# Substitutions in a minibinder against a Roadblock/LC7 domain protein

The target was a Roadblock/LC7 domain-containing protein from Halosimplex, possibly a single domain of it.

Target sequence: MSVTKHQGLVECLRERVGESLLTVTRFTDEASEFLYGEEWFERFVAEVDTRSPEKMHEDAVYDLQQAEVSGQLYGSRVRSEVRITEDGIGIALYPGDGVGFHALLDDEASVDVPGLVDDALAEIGESA

Starting binder sequence: SLEKAKELLKLFDKNFVKNSNKIIEKAKKEDVSEEDREELAYRLERLVRDFRRNLELVYYIFFR

Here is the predicted structure of the unmutated complex.
Amino acid sequence: MSVTKHQGLVECLRERVGESLLTVTRFTDEASEFLYGEEWFERFVAEVDTRSPEKMHEDAVYDLQQAEVSGQLYGSRVRSEVRITEDGIGIALYPGDGVGFHALLDDEASVDVPGLVDDALAEIGESA
Amino acid sequence: SLEKAKELLKLFDKNFVKNSNKIIEKAKKEDVSEEDREELAYRLERLVRDFRRNLELVYYIFFR
Repeated sequence: MSVTKHQGLVECLRERVGESLLTVTRFTDEASEFLYGEEWFERFVAEVDTRSPEKMHEDAVYDLQQAEVSGQLYGSRVRSEVRITEDGIGIALYPGDGVGFHALLDDEASVDVPGLVDDALAEIGESA
Repeated sequence: SLEKAKELLKLFDKNFVKNSNKIIEKAKKEDVSEEDREELAYRLERLVRDFRRNLELVYYIFFR
């Protein structure tokens, strides 16, 4: 159900960053699922065994929890987090209700991050 | 307001219990490698540090 409902998000991200889009996942504290790039991820794990899907999911849930805490402490809900590394850009999207999305972009990405976040969250809200 | 502080403390407790139980359940497995034990120890340290920080923030925001 959720995969079909969120293809607009994937299309939005593909339009903005093209081939730089590596993965898109949707997660809750119970589960994580790929919306895009599962085949790329499976090859990446096979070649560079430094991360597991379970560890990545647990870290994403922890980050979502901390974002929820921060938003309540300061009275301003955290909508997104961005990490820029030597290998690329990770964008977490927090639409609310215990659900998170994560997009991984490669190091060739050139993107207006605030604009991308606004557009992506709008696509997620249309599925609600 | 003090009702907001109460709600935050409740959230902190829920997150702490959930995360610590996951760490403990994984640590109980007999085939846990030394690498896995070090990762679980790091995760526990992070959990405790963040919990302490969050409690201090409630004190400073709502009681000072």

All structures and binding outcomes described here were computer predictions, and none was measured.

## Valine in place of Leu8, alanine in place of Leu57

Once valine replaced binder Leu8 and alanine replaced Leu57, the predicted interaction was stronger than in the starting design. The smaller side chains kept their partners: Val8 lay against target Gln72 and Leu73, and Ala57 against Leu73. Binder Phe12 now also reached Leu73, while binder Lys4 moved its hydrogen bond from the backbone of target Gln72 to its side chain. Less bulk may have allowed a closer fit, although neither substitution was tested alone. Both were carried forward as the baseline, the best design so far.

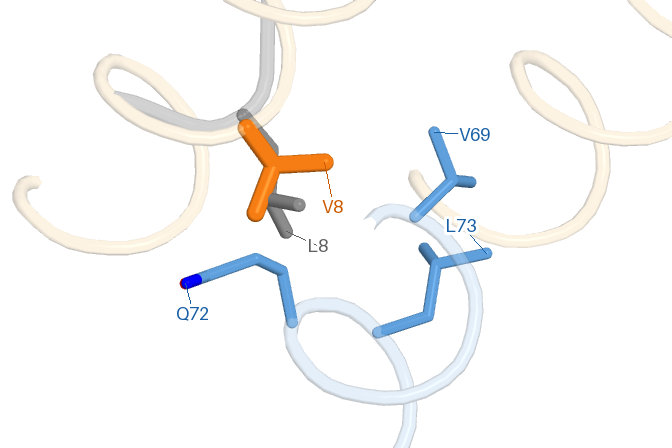
Valine (orange) in place of binder Leu8 (gray), with target Val69, Gln72 and Leu73 (blue). Dashes in these pictures mark polar contacts in a single prediction; the text goes by what most predictions agree on, which may be fewer bonds.

## Glutamine in place of Lys4, phenylalanine in place of Arg43

Taken as a whole, the variant with glutamine in place of Lys4 and phenylalanine in place of Arg43 was predicted to bind less tightly than the baseline. Gln4 let go of target Gln72. Phe43 rested on target Tyr62 but could not replace arginine's salt bridges to target Glu58 and Asp59. Either loss could have been responsible, and the pair was dropped.

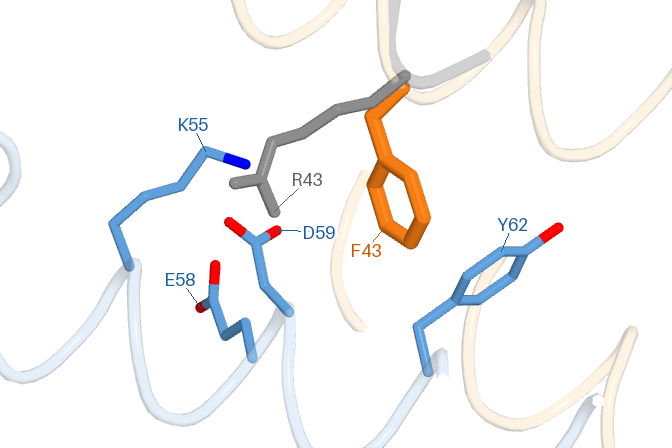
Phenylalanine in place of binder Arg43, with target Lys55, Glu58, Asp59 and Tyr62.

## Threonine in place of Asn15, tryptophan in place of Arg43

Following substitution of threonine for Asn15 and tryptophan for Arg43, the binder was expected to bind more weakly, so the baseline stood. Thr15 still touched target Gln65. Trp43 covered target Glu58, Asp59 and Tyr62, but a neutral ring offers acidic side chains no countercharge, which may have outweighed the added packing.

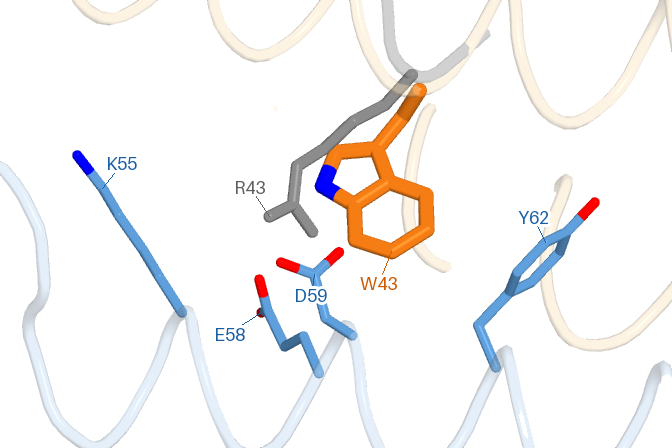
Tryptophan in place of binder Arg43, with target Lys55, Glu58, Asp59 and Tyr62.

## Valine in place of Leu47, leucine in place of Asp50

For the variant with valine in place of Leu47 and leucine in place of Asp50, predicted binding deteriorated sharply. In the baseline, Leu47 had grazed target Tyr62 and Asp50 had hydrogen-bonded to it. The variant could not be placed reliably on the target, leaving no new contacts to explain the result. Neither substitution was kept.

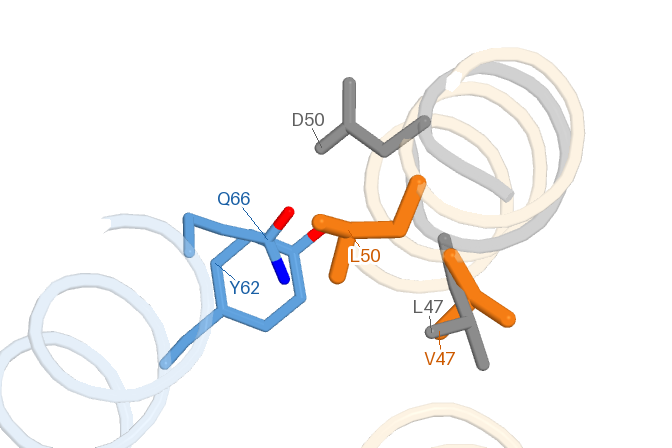
Valine in place of binder Leu47 and leucine in place of Asp50, overlaid on the baseline pose with target Tyr62 and Gln66.

## Valine in place of Leu11, tyrosine in place of Arg46

Modelled with the target, the variant with valine in place of Leu11 and tyrosine in place of Arg46 was seemingly a far weaker binder, and was set aside. Leu11 had packed against target Val69, while Arg46 had paired with target Asp59 and leaned on Tyr62. The variant's position was uncertain, so shorter reach at 11 and lost charge at 46 remained only possible causes.

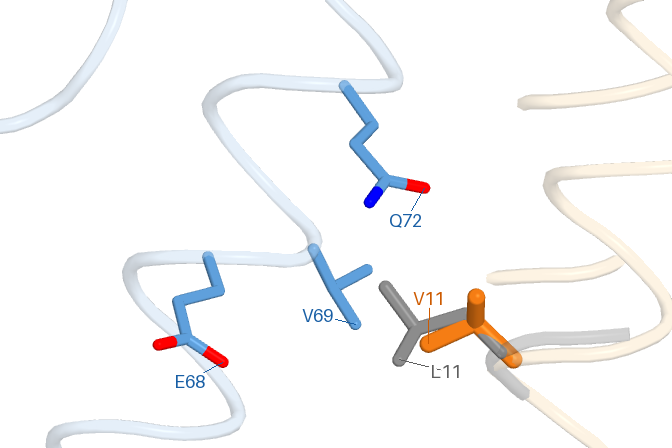
Valine in place of binder Leu11, with target Glu68, Val69 and Gln72.

## Leucine in place of Lys26, lysine in place of Asp50

Given leucine in place of Lys26 and lysine in place of Asp50, computed binding dropped steeply. Lys26 had formed salt bridges with target Glu54 and Glu58, and Asp50 a hydrogen bond with target Tyr62. Reversing the charge at 50, a helical turn from binder Arg46, may have been unfavorable, but no dependable bound structure emerged to show it. The baseline was retained.

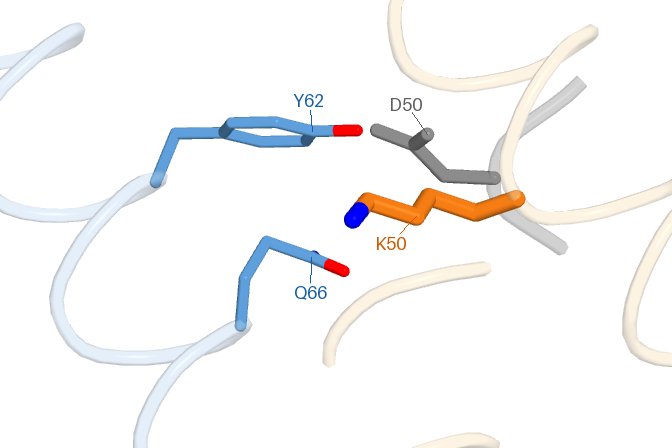
Lysine in place of binder Asp50, overlaid on the baseline pose with target Tyr62 and Gln66.

## Phenylalanine in place of Leu47

Once phenylalanine stood in place of Leu47, the predicted interaction was undermined, and leucine was kept. The ring only brushed target Tyr62, as leucine had, while binder Lys26 lost its salt bridge to target Glu54. The extra bulk may have shifted the helices, although the contacts gave no clear explanation.

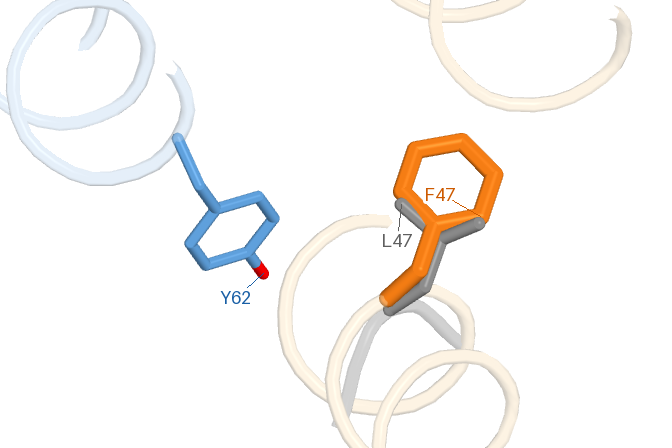
Phenylalanine in place of binder Leu47, with target Tyr62.

## Alanine in place of Lys26

Taken alone, alanine in place of Lys26 gave a variant predicted to bind more tightly, and it became the baseline. Alanine gave up the salt bridges to target Glu54 and Glu58, but binder Lys22 took over Glu58. Binder Arg43 no longer sat near the like charge of target Lys55, though it also lost target Asp59, which now lay close to binder Glu39. The rearranged charges may have suited the target better overall, so a salt bridge was not necessarily worth preserving.

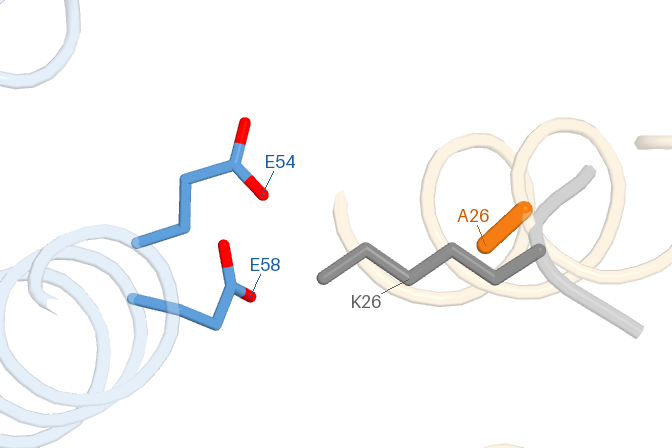
Alanine in place of binder Lys26, with target Glu54 and Glu58.

## Arginine in place of Asn15

Following substitution of arginine for Asn15, modelled binding was weaker, and asparagine stayed. Arg15 kept the packing against target Gln65, added a hydrogen bond to its backbone and paired with target Glu68. Elsewhere, binder Arg43 gained a salt bridge to target Glu54 and binder Lys22 lost one to target Asp29. These mostly attractive changes did not explain the decline.

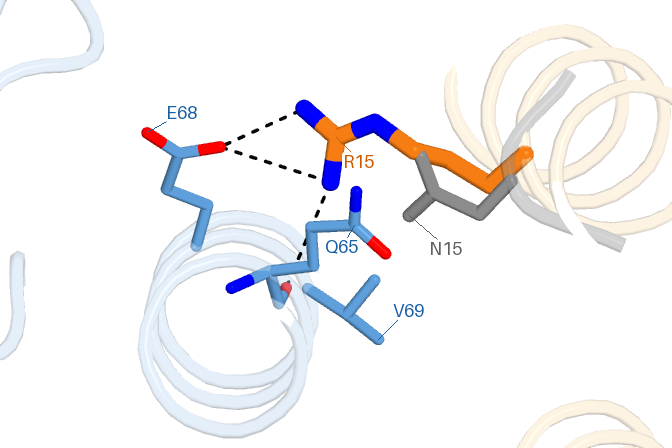
Arginine in place of binder Asn15, with target Gln65, Glu68 and Val69.

## Histidine in place of Arg43

For the variant with histidine in place of Arg43, predicted binding deteriorated greatly. Arginine had lain against target Glu58, whereas the variant found no convincing placement. Histidine is shorter and mostly uncharged at neutral pH. As with phenylalanine and tryptophan, the result suggested that this acidic patch preferred a long, flexible, positive side chain. Arg43 was retained.

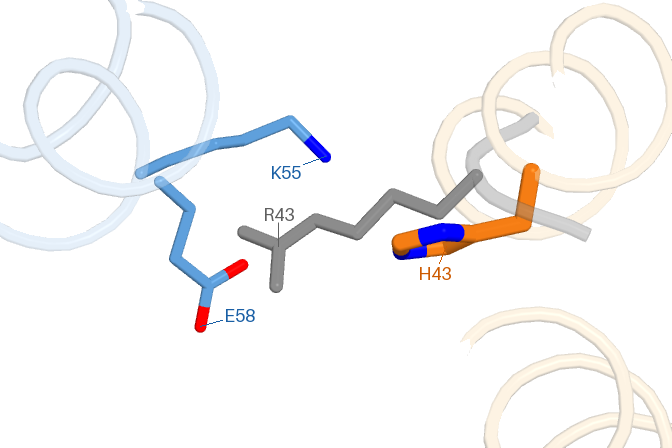
Histidine in place of binder Arg43, with target Lys55 and Glu58.

## Isoleucine in place of Phe12

Modelled in complex with the target, the variant with isoleucine in place of Phe12 was seemingly a stronger binder, and it became the baseline. Phenylalanine had touched target Val69 and Leu73, whereas isoleucine touched only Val69, and binder Leu11 lost target Gln72. A more compact hydrophobic side chain may have fitted more comfortably, though the contacts alone did not show why.

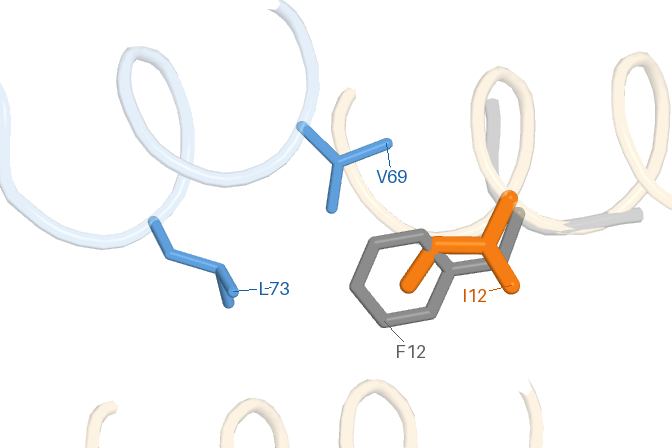
Isoleucine in place of binder Phe12, with target Val69 and Leu73.

## Glutamate in place of Lys6, isoleucine in place of Arg52

Given glutamate in place of Lys6 and isoleucine in place of Arg52, computed binding stayed about level. Neither position engaged the target consistently before or after, which probably explained the tolerance. Binder Asn19 lost its packing against target Tyr62, and binder Asn54 its hydrogen bond to target Gln66, at no evident cost. The baseline was unchanged.

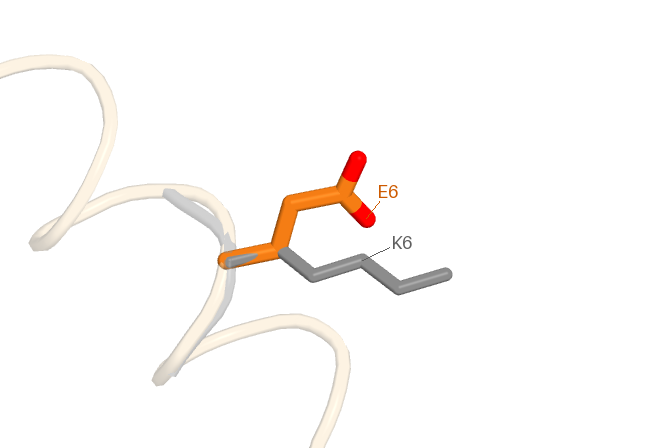
Glutamate in place of binder Lys6, with no target residue near enough to be drawn.

## Glutamate in place of Tyr60

Once glutamate was put in place of Tyr60, the predicted interaction was roughly preserved. Neither side chain had a lasting partner on the target, so the new charge apparently mattered little. Binder Leu11 gained contact with target Gln72, while binder Arg43 lost a salt bridge to target Glu58. The substitution was not adopted.

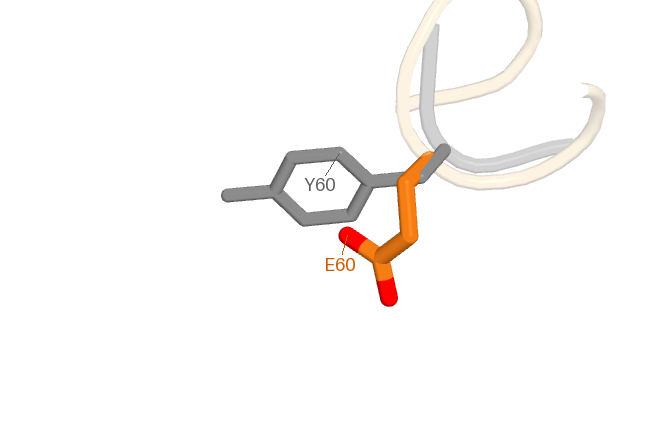
Glutamate in place of binder Tyr60, with no target residue near enough to be drawn.

## Leucine in place of Lys18 and of Phe62

Taken together, leucines in place of binder Lys18 and Phe62 were predicted to loosen binding, and were not kept. Leu18 could not maintain lysine's salt bridge to Asp29 in a target loop, and Leu62 lost the ring's faint contact with target Gln72 and Leu73. Binder Lys22 also released Asp29, and binder Ile61 left target Tyr74. Losses in either region could have contributed.

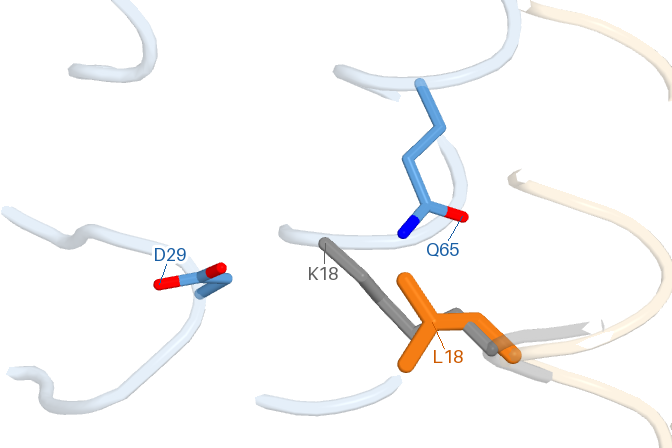
Leucine in place of binder Lys18, with target Asp29 and Gln65.

## Tyrosine in place of Leu11, serine in place of Asp50

Following substitution of tyrosine for Leu11 and serine for Asp50, the binder was expected to bind far more weakly, so the baseline stood. Tyr11 kept leucine's packing against target Glu68 and Val69, hydrogen-bonded to Glu68 and reached Gln72. Ser50 lost the hydrogen bond to target Tyr62 and scarcely met Gln66. Binder Lys22 also lost its salt bridges to target Asp29 and Glu58, suggesting a wider shift that could not be assigned to either substitution.

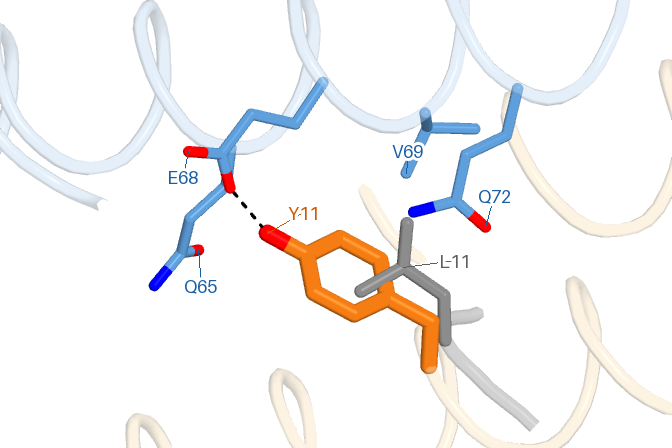
Tyrosine in place of binder Leu11, with target Gln65, Glu68, Val69 and Gln72.

## Glycine in place of Asp50

For the variant with glycine in place of Asp50, predicted binding persisted essentially unchanged, and the baseline remained. Aspartate had hydrogen-bonded to target Tyr62 and packed against Gln66, while glycine merely skimmed Tyr62. That bond therefore seemed dispensable. The earlier large declines involving position 50 more likely arose from the incoming residues or their companion substitutions.

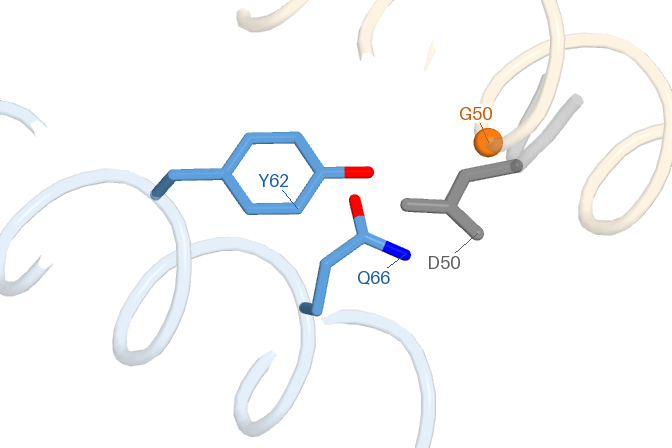
Glycine in place of binder Asp50, with target Tyr62 and Gln66.

## Serine in place of Val8

Modelled with the target, the variant with serine in place of Val8 was seemingly no different as a binder. The small polar side chain hardly reached target Gln72 and Leu73, where valine had packed, suggesting that this packing contributed little. Valine stayed in the baseline.

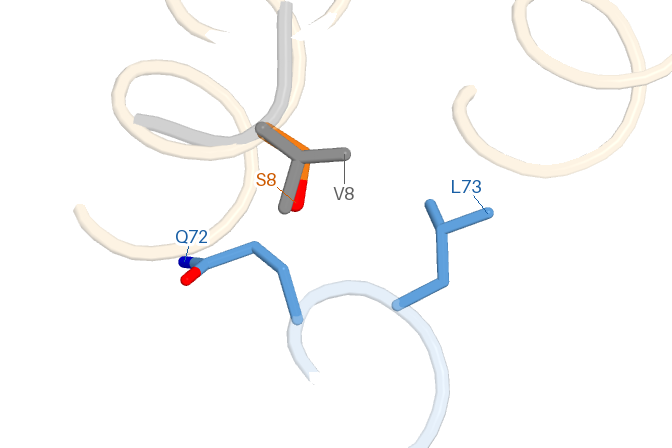
Serine in place of binder Val8, with target Gln72 and Leu73.

## Leucine in place of Asn19

Given leucine in place of Asn19, computed binding dropped sharply, and the variant was discarded. Asparagine had rested on target Tyr62 and hydrogen-bonded to Gln65. Leucine, similar in size, touched both but could not make the bond, perhaps leaving the glutamine's amide covered without a partner. Salt bridges from binder Lys22 to target Asp29 and binder Arg43 to target Glu58 also disappeared.

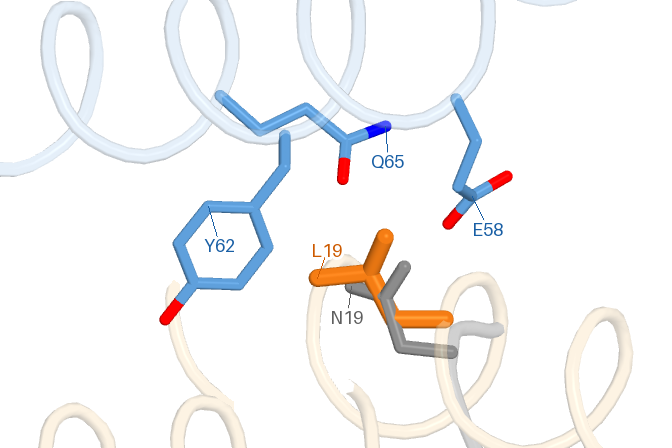
Leucine in place of binder Asn19, with target Glu58, Tyr62 and Gln65.

## Arginine in place of Lys18, glutamine in place of Asp50

Once arginine replaced Lys18 and glutamine replaced Asp50, the predicted interaction was preserved much as in the baseline. Arg18 traded the salt bridge to target Asp29 for a hydrogen bond to its backbone, packed against target Asp29 and Val61, and paired with Glu58. Gln50 touched target Tyr62 and Gln66 without the former hydrogen bond. Binder Lys22 lost its salt bridges to Asp29 and Glu58, so gains and losses may have cancelled. The pair was not adopted.

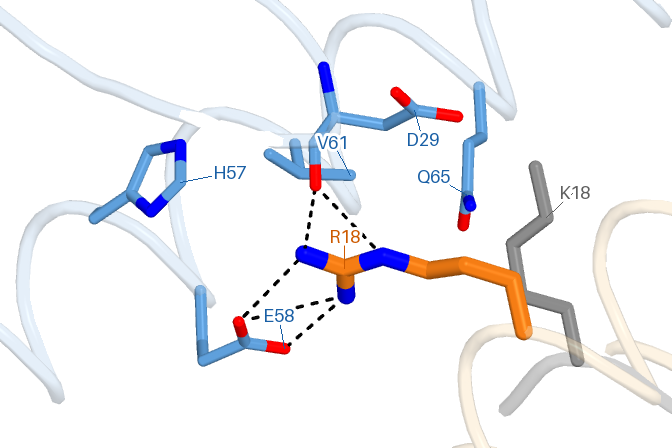
Arginine in place of binder Lys18, with target Asp29, His57, Glu58, Val61 and Gln65.

## The final design

The best design carried valine in place of Leu8, isoleucine in place of Phe12, and alanine in place of both Lys26 and Leu57. It was predicted to bind far better than the starting design, with a confidently modelled interface.

Final binder sequence: SLEKAKEVLKLIDKNFVKNSNKIIEAAKKEDVSEEDREELAYRLERLVRDFRRNLEAVYYIFFR

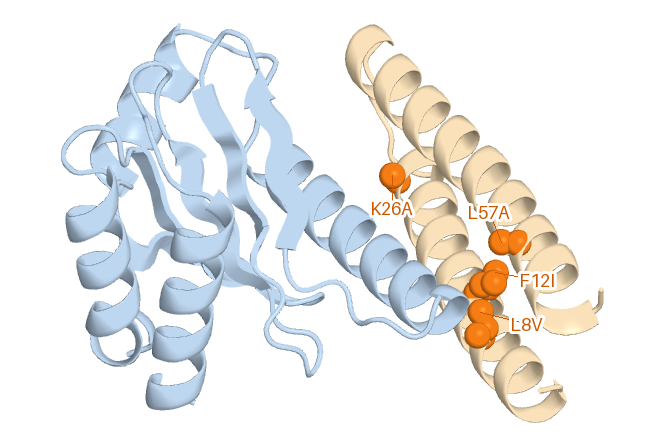
The final complex, with the target pale blue, the binder pale orange and side chains that differ from the start as orange spheres.

## What the target wanted from a binder

The predictions favored positive side chains facing the target's acidic residues. Binder Lys18 and Lys22 met target Asp29, binder Lys22, Arg43 and Arg46 met target Glu58, and Arg46 also met Asp59. Nearby, binder Glu39 paired with target Lys55. The evidence was strongest for arginine at 43, while position 26 did better with alanine than with lysine.

In the middle of the site, they favored small amides, with binder Asn15 and especially Asn19 against target Gln65. Binder Asn54 hydrogen-bonded to target Gln66 but was never varied. Around target Val69 and Leu73, they favored aliphatic side chains of modest size, supplied by binder Val8, Leu11, Ile12, Ala57 and Ile61, with Lys4 reaching target Gln72. Binder positions 6, 52 and 60 tolerated the changes tried, as position 8 did serine and position 50 glycine.

The predictions argued against rings at binder position 43, leucine at 19, arginine at 15 and phenylalanine at 47. Replacing binder Lys4, Leu11, Arg46 or Phe62, removing the charge at 18, or placing leucine, lysine or serine at 50 also called for caution, although those results came only from paired substitutions.